Rof and a nanobody: reading an interface one replacement at a time

The surface in question belongs to Rof, a bacterial transcriptional antiterminator. The nanobody covers a patch of strands and connecting loops where arginines and glutamates surround a small oily area of valine and leucine. Charge, greasy contact and strand-like backbone pairing are all available here. Every structure and every outcome below is computed from predicted models; nothing has been measured, so real binding remains unknown.

Target, Rof: MVKEADGYQPIDCALHDELLARATLRRPVELSYLDEANEERTVRGRIVDVFARDRAEYLRLEGGLEVRLDKLTRLDGEKVR
Starting nanobody: QVQLVESGGGSVQAGGSLRLSCAASGRTDNLPGVAWFRQAPGKERENVAVIEWDGTSTYYAESVKGRFTISRDNAKNTVYLQMNSLKPEDTAVYYCAAALFWYEDGFRASDAAYWGQGTQVTVSS

This is the structural model for those sequences.
């Protein structure tokens, strides 16, 4: 099975599908994530994109905030890790 | 792309009530939050209340809790601030602001994407 060279583990496929659905519906979401200082932040906004960059996956909120998906801790109040 | 227009300001005696309106036009169906701010002479602009566009969450500054109520009417694309038990220290220009996203620990003025022109509220003793 994968080693440290493949240490990034994609998020659950169900979560990924849920994020794509939220992006399609353009409804506000509440999400929590670990920022660059490893501190949990909670933000509200609309997901406008879910995309891959440099072998990692991200979401973008309207207004420009980007969050790496493996940093998410909650979506609409529910733990996702 | 979004215009915000405040109305409902005016003069009132202490203990009175006023209802401010913030009418939104343009691309309003995607705004996640709308806030009221106020700025008294010589003071910094402060957040007074915030409401999500779908109406599910609200926030109030401690100085107005129990006296002010933020609400919205989606059919009219309008957010209201009902101000009761007004005090002279509530005297300020009140501004409507909208954000595309905001953090739960506060809607800061720097997070606003759009601002209204302001409406004066004057509370006399």
């Amino acid at each position: 099975m994968v080693k440290e060279a493949d240490g990034y583990q994609p998020i659950d496929c169900a979560l990924h599908d849920e994020l794509l659905a939220r992006a399609t519906l353009r409804r506000p979401v509440e999400l929590s994530y670990l920022d660059e200082a490893n501190e949990e932040r909670t933000v509200r906004g609309r997901i406008v994109d879910v995309f891959a960059r440099d072998r990692a996956e991200y979401l973008r909120l309207e207004g420009g905030l980007e969050v790496r998906l493996d940093k998410l801790t909650r979506l609409d109040g529910e733990k996702v890790r | 792309q979004v215009q915000l227009v405040e109305s409902g300001g005016g003069s009132v005696q202490a203990g009175g009530s006023l209802r401010l309106s913030c009418a939104a036009s343009g691309r309003t169906d995607n705004l996640p939050g709308v806030a009221w701010f106020r700025q008294a002479p010589g003071k910094e602009r402060e957040n007074v209340a915030v409401i999500e566009w779908d109406g599910t969450s609200t926030y109030y500054a401690e100085s107005v809790k129990g006296r002010f109520t933020i609400s919205r009417d989606n059919a009219k694309n309008t957010v209201y601030l009902q101000m009761n038990s007004l005090k002279p220290e509530d005297t300020a220009v009140y501004y409507c602001a909208a954000a595309l996203f905001w953090y739960e620990d506060g809607f800061r003025a720097s997070d606003a994407a759009y601002w209204g022109q302001g409406t004066q509220v004057t509370v006399s003793s």

Residues are numbered sequentially along each chain. In the starting model, CDR3 does most of the work. Nanobody Leu100 rests on the target's Glu62 and Gly63, Phe101 covers Val43, Gly63 and Leu65, and Trp102 pairs backbone to backbone with Arg44. Tyr103 reaches Tyr33, while Glu104 pairs with the backbone of Thr42. From CDR2, Glu52 forms a salt bridge with Arg44; from CDR1, Asn30 leans on Arg46. Each mutant below is compared with the parent, the best design so far.

1. Problem: The mutant is Pro32Phe + Leu100His. In CDR1, Pro32 only grazes the target's Gly45; in CDR3, Leu100 lies against Glu62 and Gly63. What do an aromatic ring and a polar one do here?
Solution: The mutant comes out ahead in the prediction and becomes the parent. Phe32 now covers Pro28, Arg44, Gly45 and Arg46, while His100 keeps Leu100's contacts. Nearby, Asn30 gains a hydrogen bond to Glu62. The broader contact of Phe32 probably helps, though the two replacements are not separated.

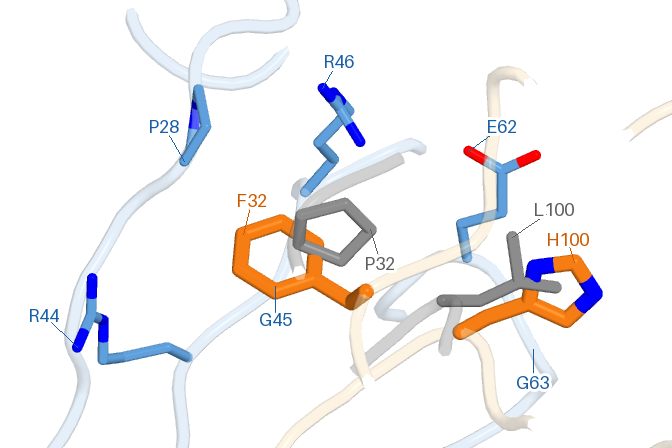
Pro32Phe + Leu100His in close-up, old side chains gray, new ones orange, and target residues including Arg46 and Glu62 blue. Each close-up shows one of several predicted models, with close polar atoms joined by dashes; the discussion ignores those that don't recur across predictions.

2. Problem: The mutant is Phe32Trp + Asp54Gly. Phe32 lies across the target's Pro28, Arg44, Gly45 and Arg46; Asp54, in CDR2, has no steady target contact. Is a larger ring useful?
Solution: This one comes out far behind in the prediction, so the parent stays. Trp32 touches the same four residues and Gly54 touches none, so the contacts do not explain the drop.

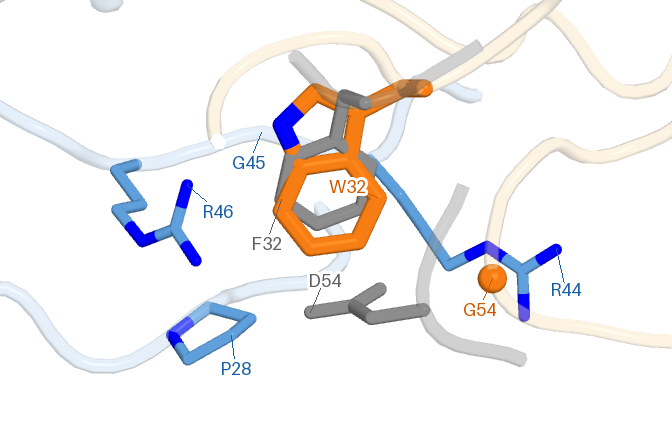
Phe32Trp + Asp54Gly in close-up, with the target's Pro28, Arg44, Gly45 and Arg46.

3. Problem: The mutant is Phe32Tyr + Asp105Pro. Phe32 holds the same four-residue patch, and Asp105, in CDR3, forms a salt bridge with the target's Arg41. Can the interface take a hydroxyl at one site and a rigid, uncharged residue at the other?
Solution: Far behind is where the prediction puts it, and the parent is kept. The model no longer places the nanobody reliably, so there are no new contacts to read. Losing the negative charge facing Arg41 may contribute, but the pair cannot be untangled.

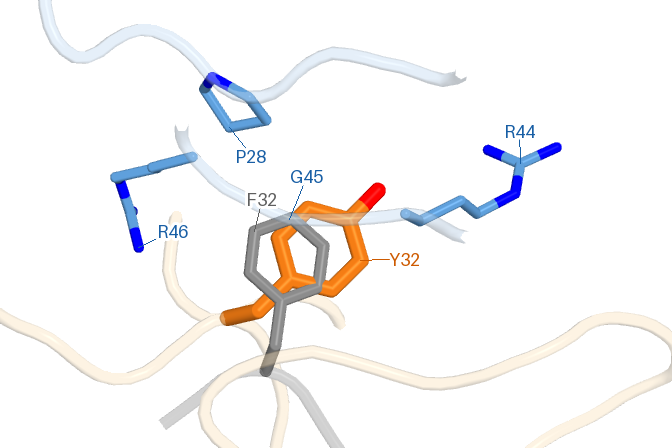
Phe32Tyr in close-up, with the target's Pro28, Arg44, Gly45 and Arg46.

4. Problem: The mutant is Asn30Ser + Trp102Phe. Asn30 hydrogen-bonds to the target's Glu62 and rests against it; Trp102 pairs through its backbone with Arg44 and covers that side chain. What happens when both residues shrink?
Solution: In the prediction the mutant comes out ahead, and it is the new parent. Phe102 keeps both contacts with Arg44, but Ser30 is left only marginally near Arg46 and Glu62, and Glu104 loses its backbone pairing with Thr42. These contacts do not account for the gain.

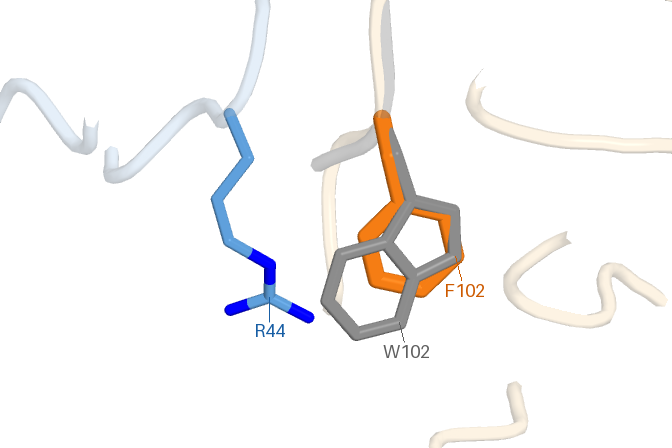
Trp102Phe in close-up, with the target's Arg44.

5. Problem: The mutant is His100Tyr + Phe101Gln. His100 sits on the target's Glu62 and Gly63, and Phe101 on Val43, Gly63 and Leu65. Could a larger ring beside a polar chain serve as well?
Solution: The prediction has it coming out behind, and the parent stands. Tyr100 keeps Glu62 only. Gln101 touches Val43 and Leu61 and hydrogen-bonds to the backbone of Glu62, while Tyr103 loses its hydrogen bond to Tyr33 and Glu104 its salt bridge with Arg44. A polar chain is probably a poorer match for the oily patch, though Tyr100 may share the cost.

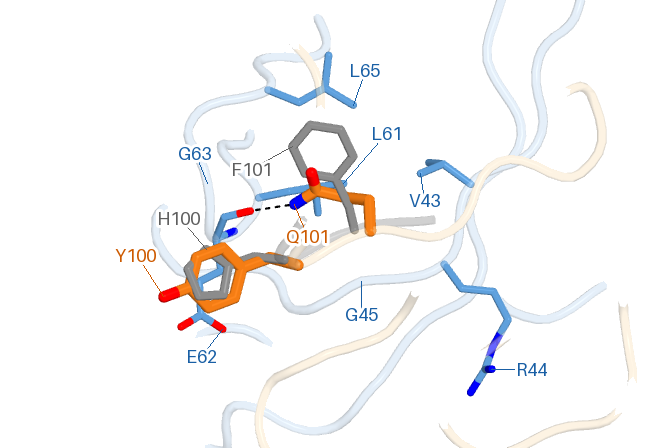
His100Tyr + Phe101Gln in close-up, with target residues including Val43, Leu61, Glu62 and Leu65.

6. Problem: The mutant is Phe101Thr + Glu104Ser. Phe101 covers the target's Val43, Gly63 and Leu65; Glu104 forms a salt bridge with Arg44 but also lies near the negative Glu30. What follows when both are cut down?
Solution: The two designs come out level in the prediction, and the parent is retained. Thr101 touches Val43 and Leu61, and Ser104 is only just within reach of Thr42. Asp105 loses its salt bridge with Arg41, while Arg108 gains one with Asp35 and the backbone of Gly106 bonds to Arg41. These new contacts may offset the lost ones.

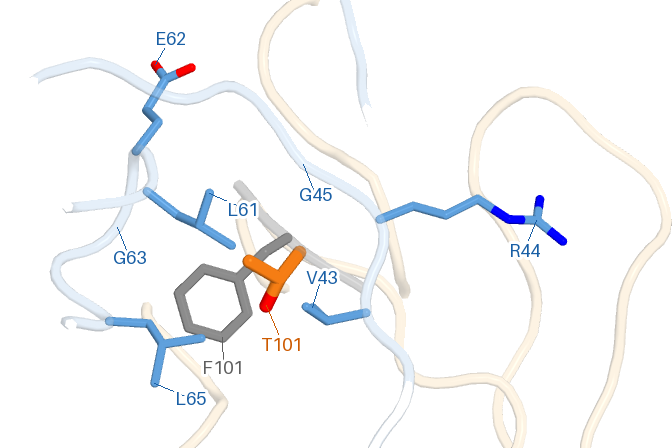
Phe101Thr in close-up, with target residues including Val43, Leu61, Gly63 and Leu65.

7. Problem: The mutant is the single replacement Phe101Tyr. Phe101 rests on the target's Val43, Gly63 and Leu65. What does one added hydroxyl change?
Solution: The mutant comes out far ahead in the prediction and becomes the parent. Tyr101 has the same three neighbours as Phe101. The differences lie nearby: the backbone of Asp29 now bonds to Arg46, Glu104 regains its backbone pairing with Thr42, and Phe102 no longer lies against Arg44. Better-settled neighbours may be the reason, since Tyr101's own contacts do not show one.

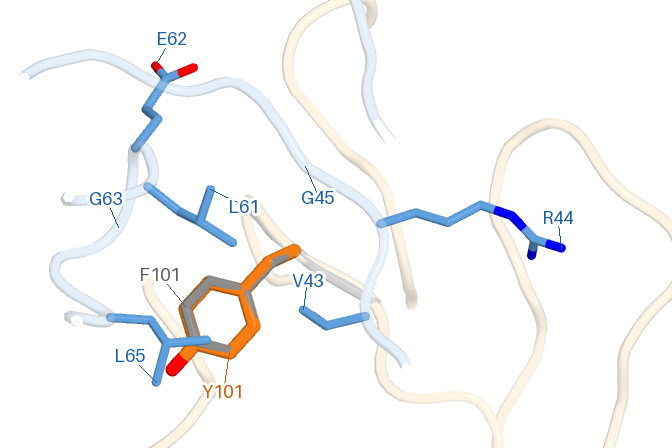
Phe101Tyr in close-up, with target residues including Val43, Gly63 and Leu65.

8. Problem: The mutant is Tyr101Thr + Glu104Gly. Tyr101 covers the target's Val43, Gly63 and Leu65; Glu104 pairs with Thr42 and forms a salt bridge with Arg44. Can the loop do without both side chains?
Solution: It comes out far behind in the prediction, leaving the parent in place. The model gives no trustworthy placement, so new contacts cannot be described. Losing a ring and a charge together is a likely cause, with the shares unknown.

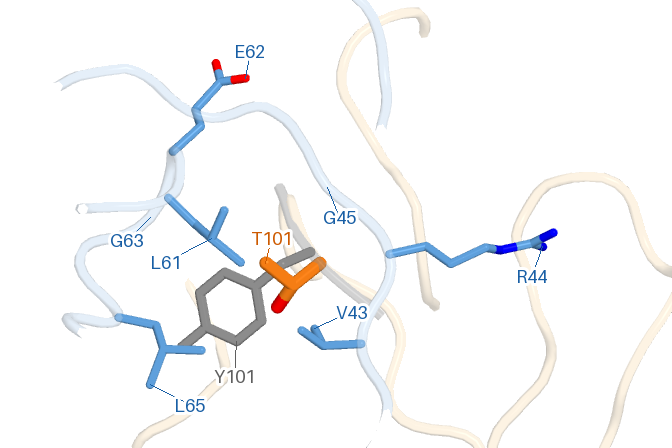
Tyr101Thr in close-up, with target residues including Val43, Gly63 and Leu65.

9. Problem: The mutant is Tyr101Arg + Phe102Tyr. Tyr101 sits on the target's Val43, Gly63 and Leu65, and Phe102 pairs through its backbone with Arg44. Does a long, charged chain suit the oily patch?
Solution: The prediction again puts the mutant far behind, and the parent remains. Arg101 still reaches Val43 and Leu65 but not Gly63, Tyr102 keeps the backbone pairing, and Asp29 loses its bond to Arg46. Placing a positive charge against oily residues is probably unfavorable, though Phe102Tyr came along with it.

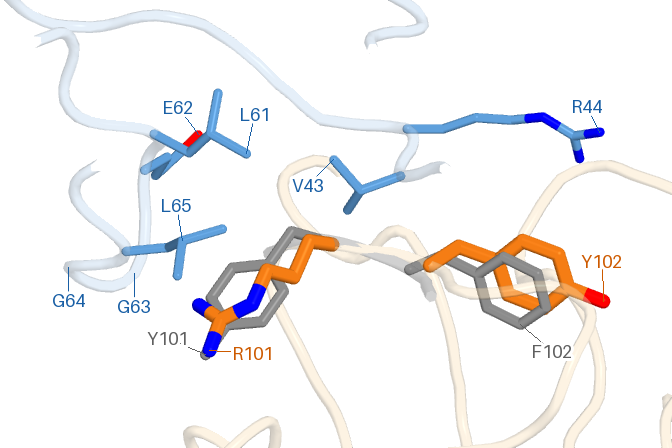
Tyr101Arg + Phe102Tyr in close-up, with target residues including Val43, Arg44 and Leu65.

10. Problem: The mutant is Tyr103Gln + Glu104Ser. Tyr103 hydrogen-bonds to the target's Tyr33 and lies over Tyr33, Arg41, Val43 and Leu65; Glu104 holds Thr42 and Arg44. Can smaller polar groups replace them?
Solution: Far behind, says the prediction, and the parent holds. Gln103 has only faint contact with Thr42 and Val43. Ser104 does better, bonding to Glu30 and keeping the backbone pairing with Thr42, but its salt bridge is gone. The lost aromatic surface at 103 is the likelier cause, not a proven one.

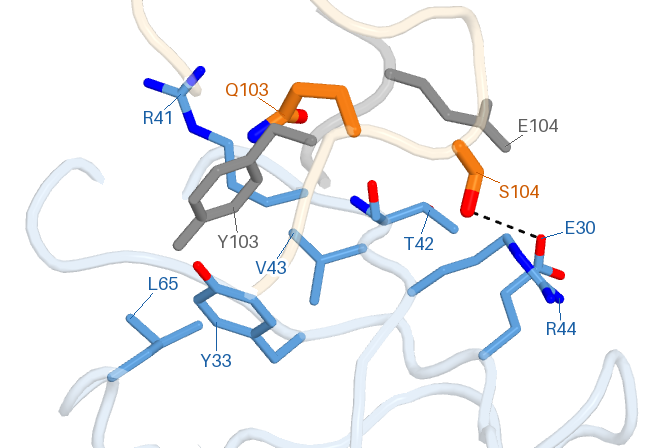
Tyr103Gln + Glu104Ser in close-up, with target residues including Glu30, Tyr33, Thr42 and Arg44.

11. Problem: The mutant is Glu52Gly + Arg108Tyr. Glu52, in CDR2, forms a salt bridge with the target's Arg44; Arg108, in CDR3, lies near Arg41, which carries the same charge. What if one attraction and one repulsion both go?
Solution: The mutant comes out behind in the prediction, so the parent continues. Gly52 touches nothing steadily and Tyr108 only skims Arg41, while Asp54 takes up a salt bridge with Arg44. With that charge pairing replaced, the contacts do not clearly explain the result.

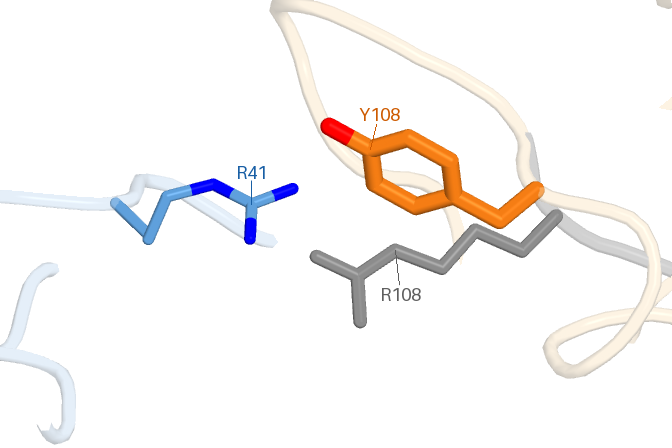
Arg108Tyr in close-up, with the target's Arg41.

12. Problem: The mutant is Phe32Tyr, this time alone. Phe32 covers the target's Pro28, Arg44, Gly45 and Arg46. Does a hydroxyl matter here?
Solution: On its own, the replacement comes out behind in the prediction, and the parent is unchanged. Tyr32 keeps Pro28, Arg44 and Gly45 but loses Arg46. The added polar group may fit this contact less well.

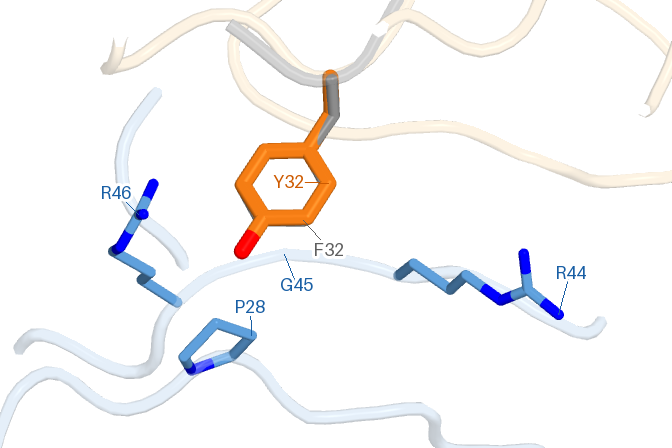
Phe32Tyr in close-up, with the target's Pro28, Arg44, Gly45 and Arg46.

13. Problem: The mutant is Phe102Val + Tyr103Phe. Phe102 pairs through its backbone with the target's Arg44; Tyr103 bonds to Tyr33 and covers Tyr33, Arg41, Val43 and Leu65. Are the ring at 102 and the hydroxyl at 103 needed?
Solution: It comes out far behind in the prediction, and the parent is kept. Val102 retains the backbone pairing, and Phe103 retains every contact except the hydrogen bond. That lost bond is one possible reason, but the smaller side chain at 102 is another.

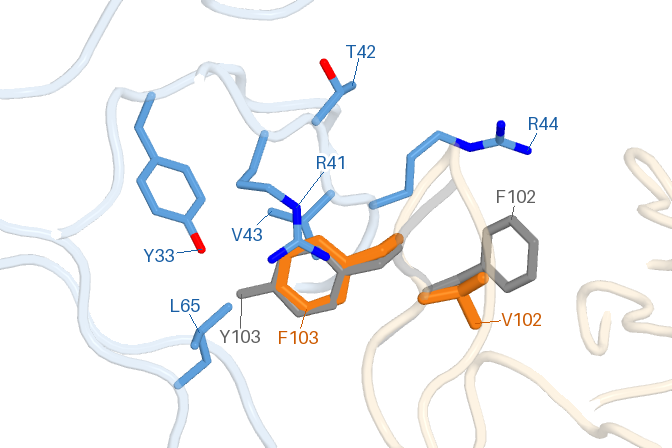
Phe102Val + Tyr103Phe in close-up, with target residues including Tyr33, Arg41 and Arg44.

14. Problem: The mutant is Asp105Glu. Asp105 forms a salt bridge with the target's Arg41. Is a longer side chain of the same charge equivalent?
Solution: Despite the matching charge, the mutant comes out far behind in the prediction, and the parent stays. Glu105 keeps the salt bridge and lies against Arg41 as well. Elsewhere, Asp29 loses its bond to Arg46, and Glu104 its pairing and contact with Thr42. The extra length may disturb these neighbours.

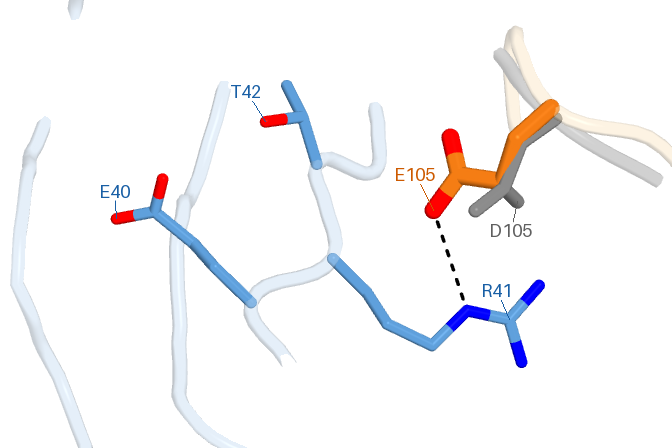
Asp105Glu in close-up, with the target's Glu40, Arg41 and Thr42.

15. Problem: The mutant is Tyr103Phe + Arg108Glu. Tyr103 bonds to the target's Tyr33 and covers Arg41, Val43 and Leu65 too; Arg108 lies near the like-charged Arg41. What does this pair do?
Solution: Parent and mutant come out even in the prediction, and the parent is retained. Phe103 loses only the hydrogen bond, and Glu108 finds no steady partner. The ring seems to matter more than the hydroxyl, unless Arg108Glu hides a cost.

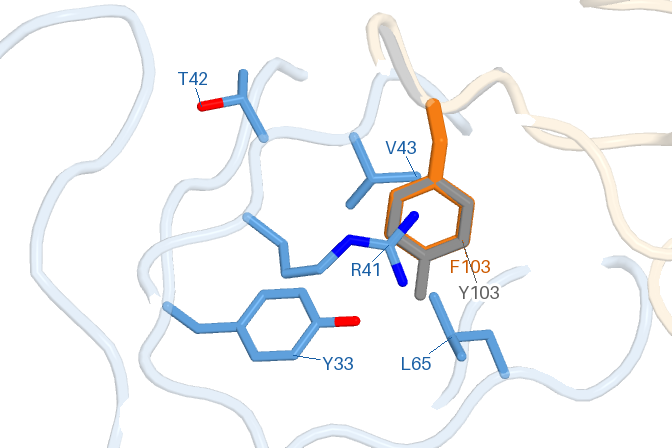
Tyr103Phe in close-up, with target residues including Tyr33, Arg41, Val43 and Leu65.

16. Problem: The mutant is His100Gln + Asp105Asn. His100 rests on the target's Glu62 and Gly63; Asp105 forms a salt bridge with Arg41. Can neutral amides stand in?
Solution: The mutant comes out behind in the prediction, and the parent remains. Gln100 keeps both neighbours and adds a hydrogen bond to Glu62, but Asn105 has only slight contact with Arg41. The missing negative charge at 105 is the likelier weakness.

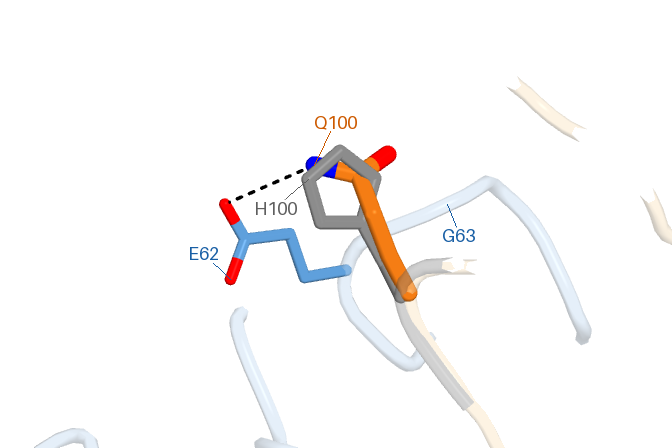
His100Gln in close-up, with the target's Glu62 and Gly63.

17. Problem: The mutant is Phe32Tyr + Tyr101Phe. Phe32 covers the target's Pro28, Arg44, Gly45 and Arg46; Tyr101 covers Val43, Gly63 and Leu65. What if the hydroxyl moves from one ring to the other?
Solution: It comes out far behind in the prediction, and the parent stands. Tyr32 keeps only Pro28 and Gly45. Phe101 holds its three neighbours, yet Asp29 loses Arg46 and Glu104 its pairing with Thr42. Less contact at 32 may be part of the reason.

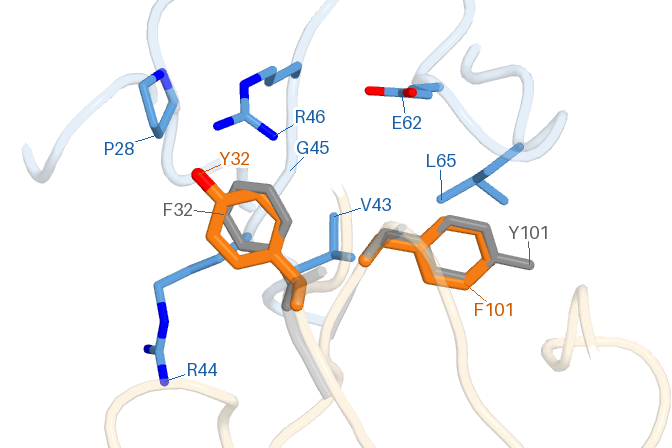
Phe32Tyr + Tyr101Phe in close-up, with target residues including Pro28, Val43, Arg46 and Leu65.

18. Problem: The mutant is Phe102Ile. Phe102 pairs through its backbone with the target's Arg44. Does the side chain matter if the backbone does the bonding?
Solution: It does in the prediction, where the mutant comes out behind and the parent is kept. Ile102 preserves the pairing, but Tyr103 loses contact with Leu65. The aromatic ring may help hold the loop in shape.

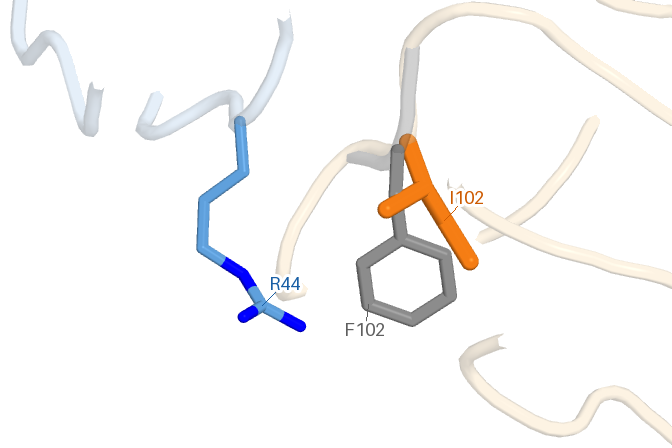
Phe102Ile in close-up, with the target's Arg44.

19. Problem: The mutant is Ser30Gln + Asp105Ser. Ser30 lies at the margin of the target's Arg46 and Glu62; Asp105 forms a salt bridge with Arg41. Can more reach at 30 accompany a neutral group at 105?
Solution: The mutant comes out far behind in the prediction, and the parent stays. Gln30 now rests on Glu62 and Ser105 hydrogen-bonds to Arg41, but Asp29 loses Arg46 and Glu104 loses Thr42. Trading a charge pair for a neutral bond probably costs something.

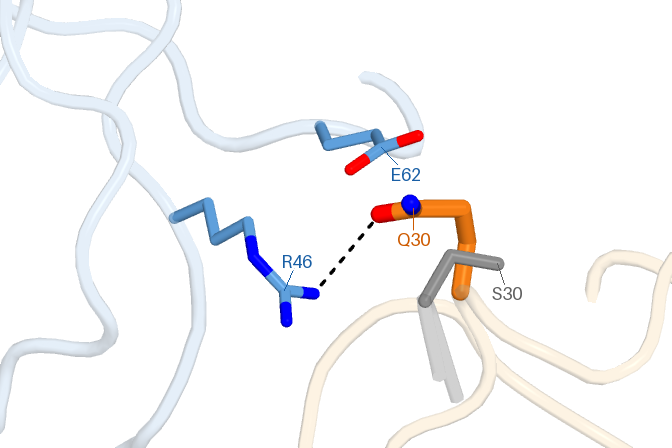
Ser30Gln in close-up, with the target's Arg46 and Glu62.

Final nanobody: QVQLVESGGGSVQAGGSLRLSCAASGRTDSLFGVAWFRQAPGKERENVAVIEWDGTSTYYAESVKGRFTISRDNAKNTVYLQMNSLKPEDTAVYYCAAAHYFYEDGFRASDAAYWGQGTQVTVSS

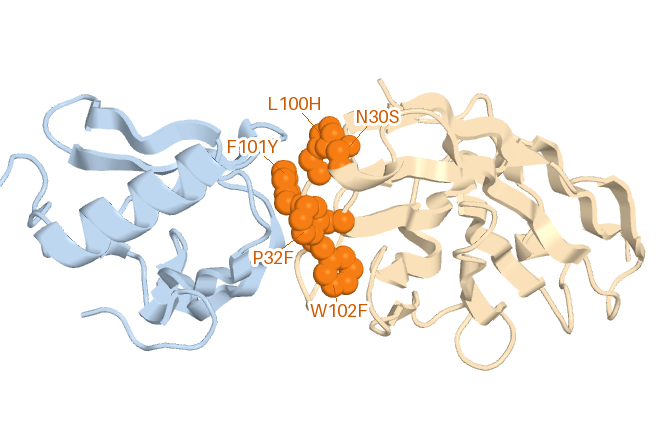
The whole final complex, target pale blue and nanobody pale orange, with the side chains that differ from the start as orange spheres.

The best design overall is the mutant from paragraph 7. It carries Asn30Ser, Pro32Phe, Leu100His, Phe101Tyr and Trp102Phe, and comes out far ahead of the starting nanobody in the prediction.

What does this target want from a binder? The predictions favor a ring at 32 over the target's Pro28, Arg44, Gly45 and Arg46, and specifically Phe, since Tyr alone falls behind. At 101, over Val43, Gly63 and Leu65, they favor Tyr. Phe is clearly weaker there, and Thr, Gln and Arg never come out ahead, though always tested with a partner. Position 102 favors Phe even though its steady bond is through the backbone; Ile alone falls behind. Position 103 needs an aromatic ring, with the hydroxyl perhaps optional.

Facing Arg41, Asp at 105 is the safest choice: Glu alone is far behind, and Asn, Ser and Pro all fall behind in company. Acids at 52 and 104 suit Arg44, but the evidence is weaker, and Ser at 104 once came out level. His at 100 and Ser at 30 belong to the best design without having been tested alone. What to avoid, on these predictions, is a charged or small polar side chain over the oily patch, a lost ring at 102 or 103, and any change to Asp105 that assumes charge is all that counts.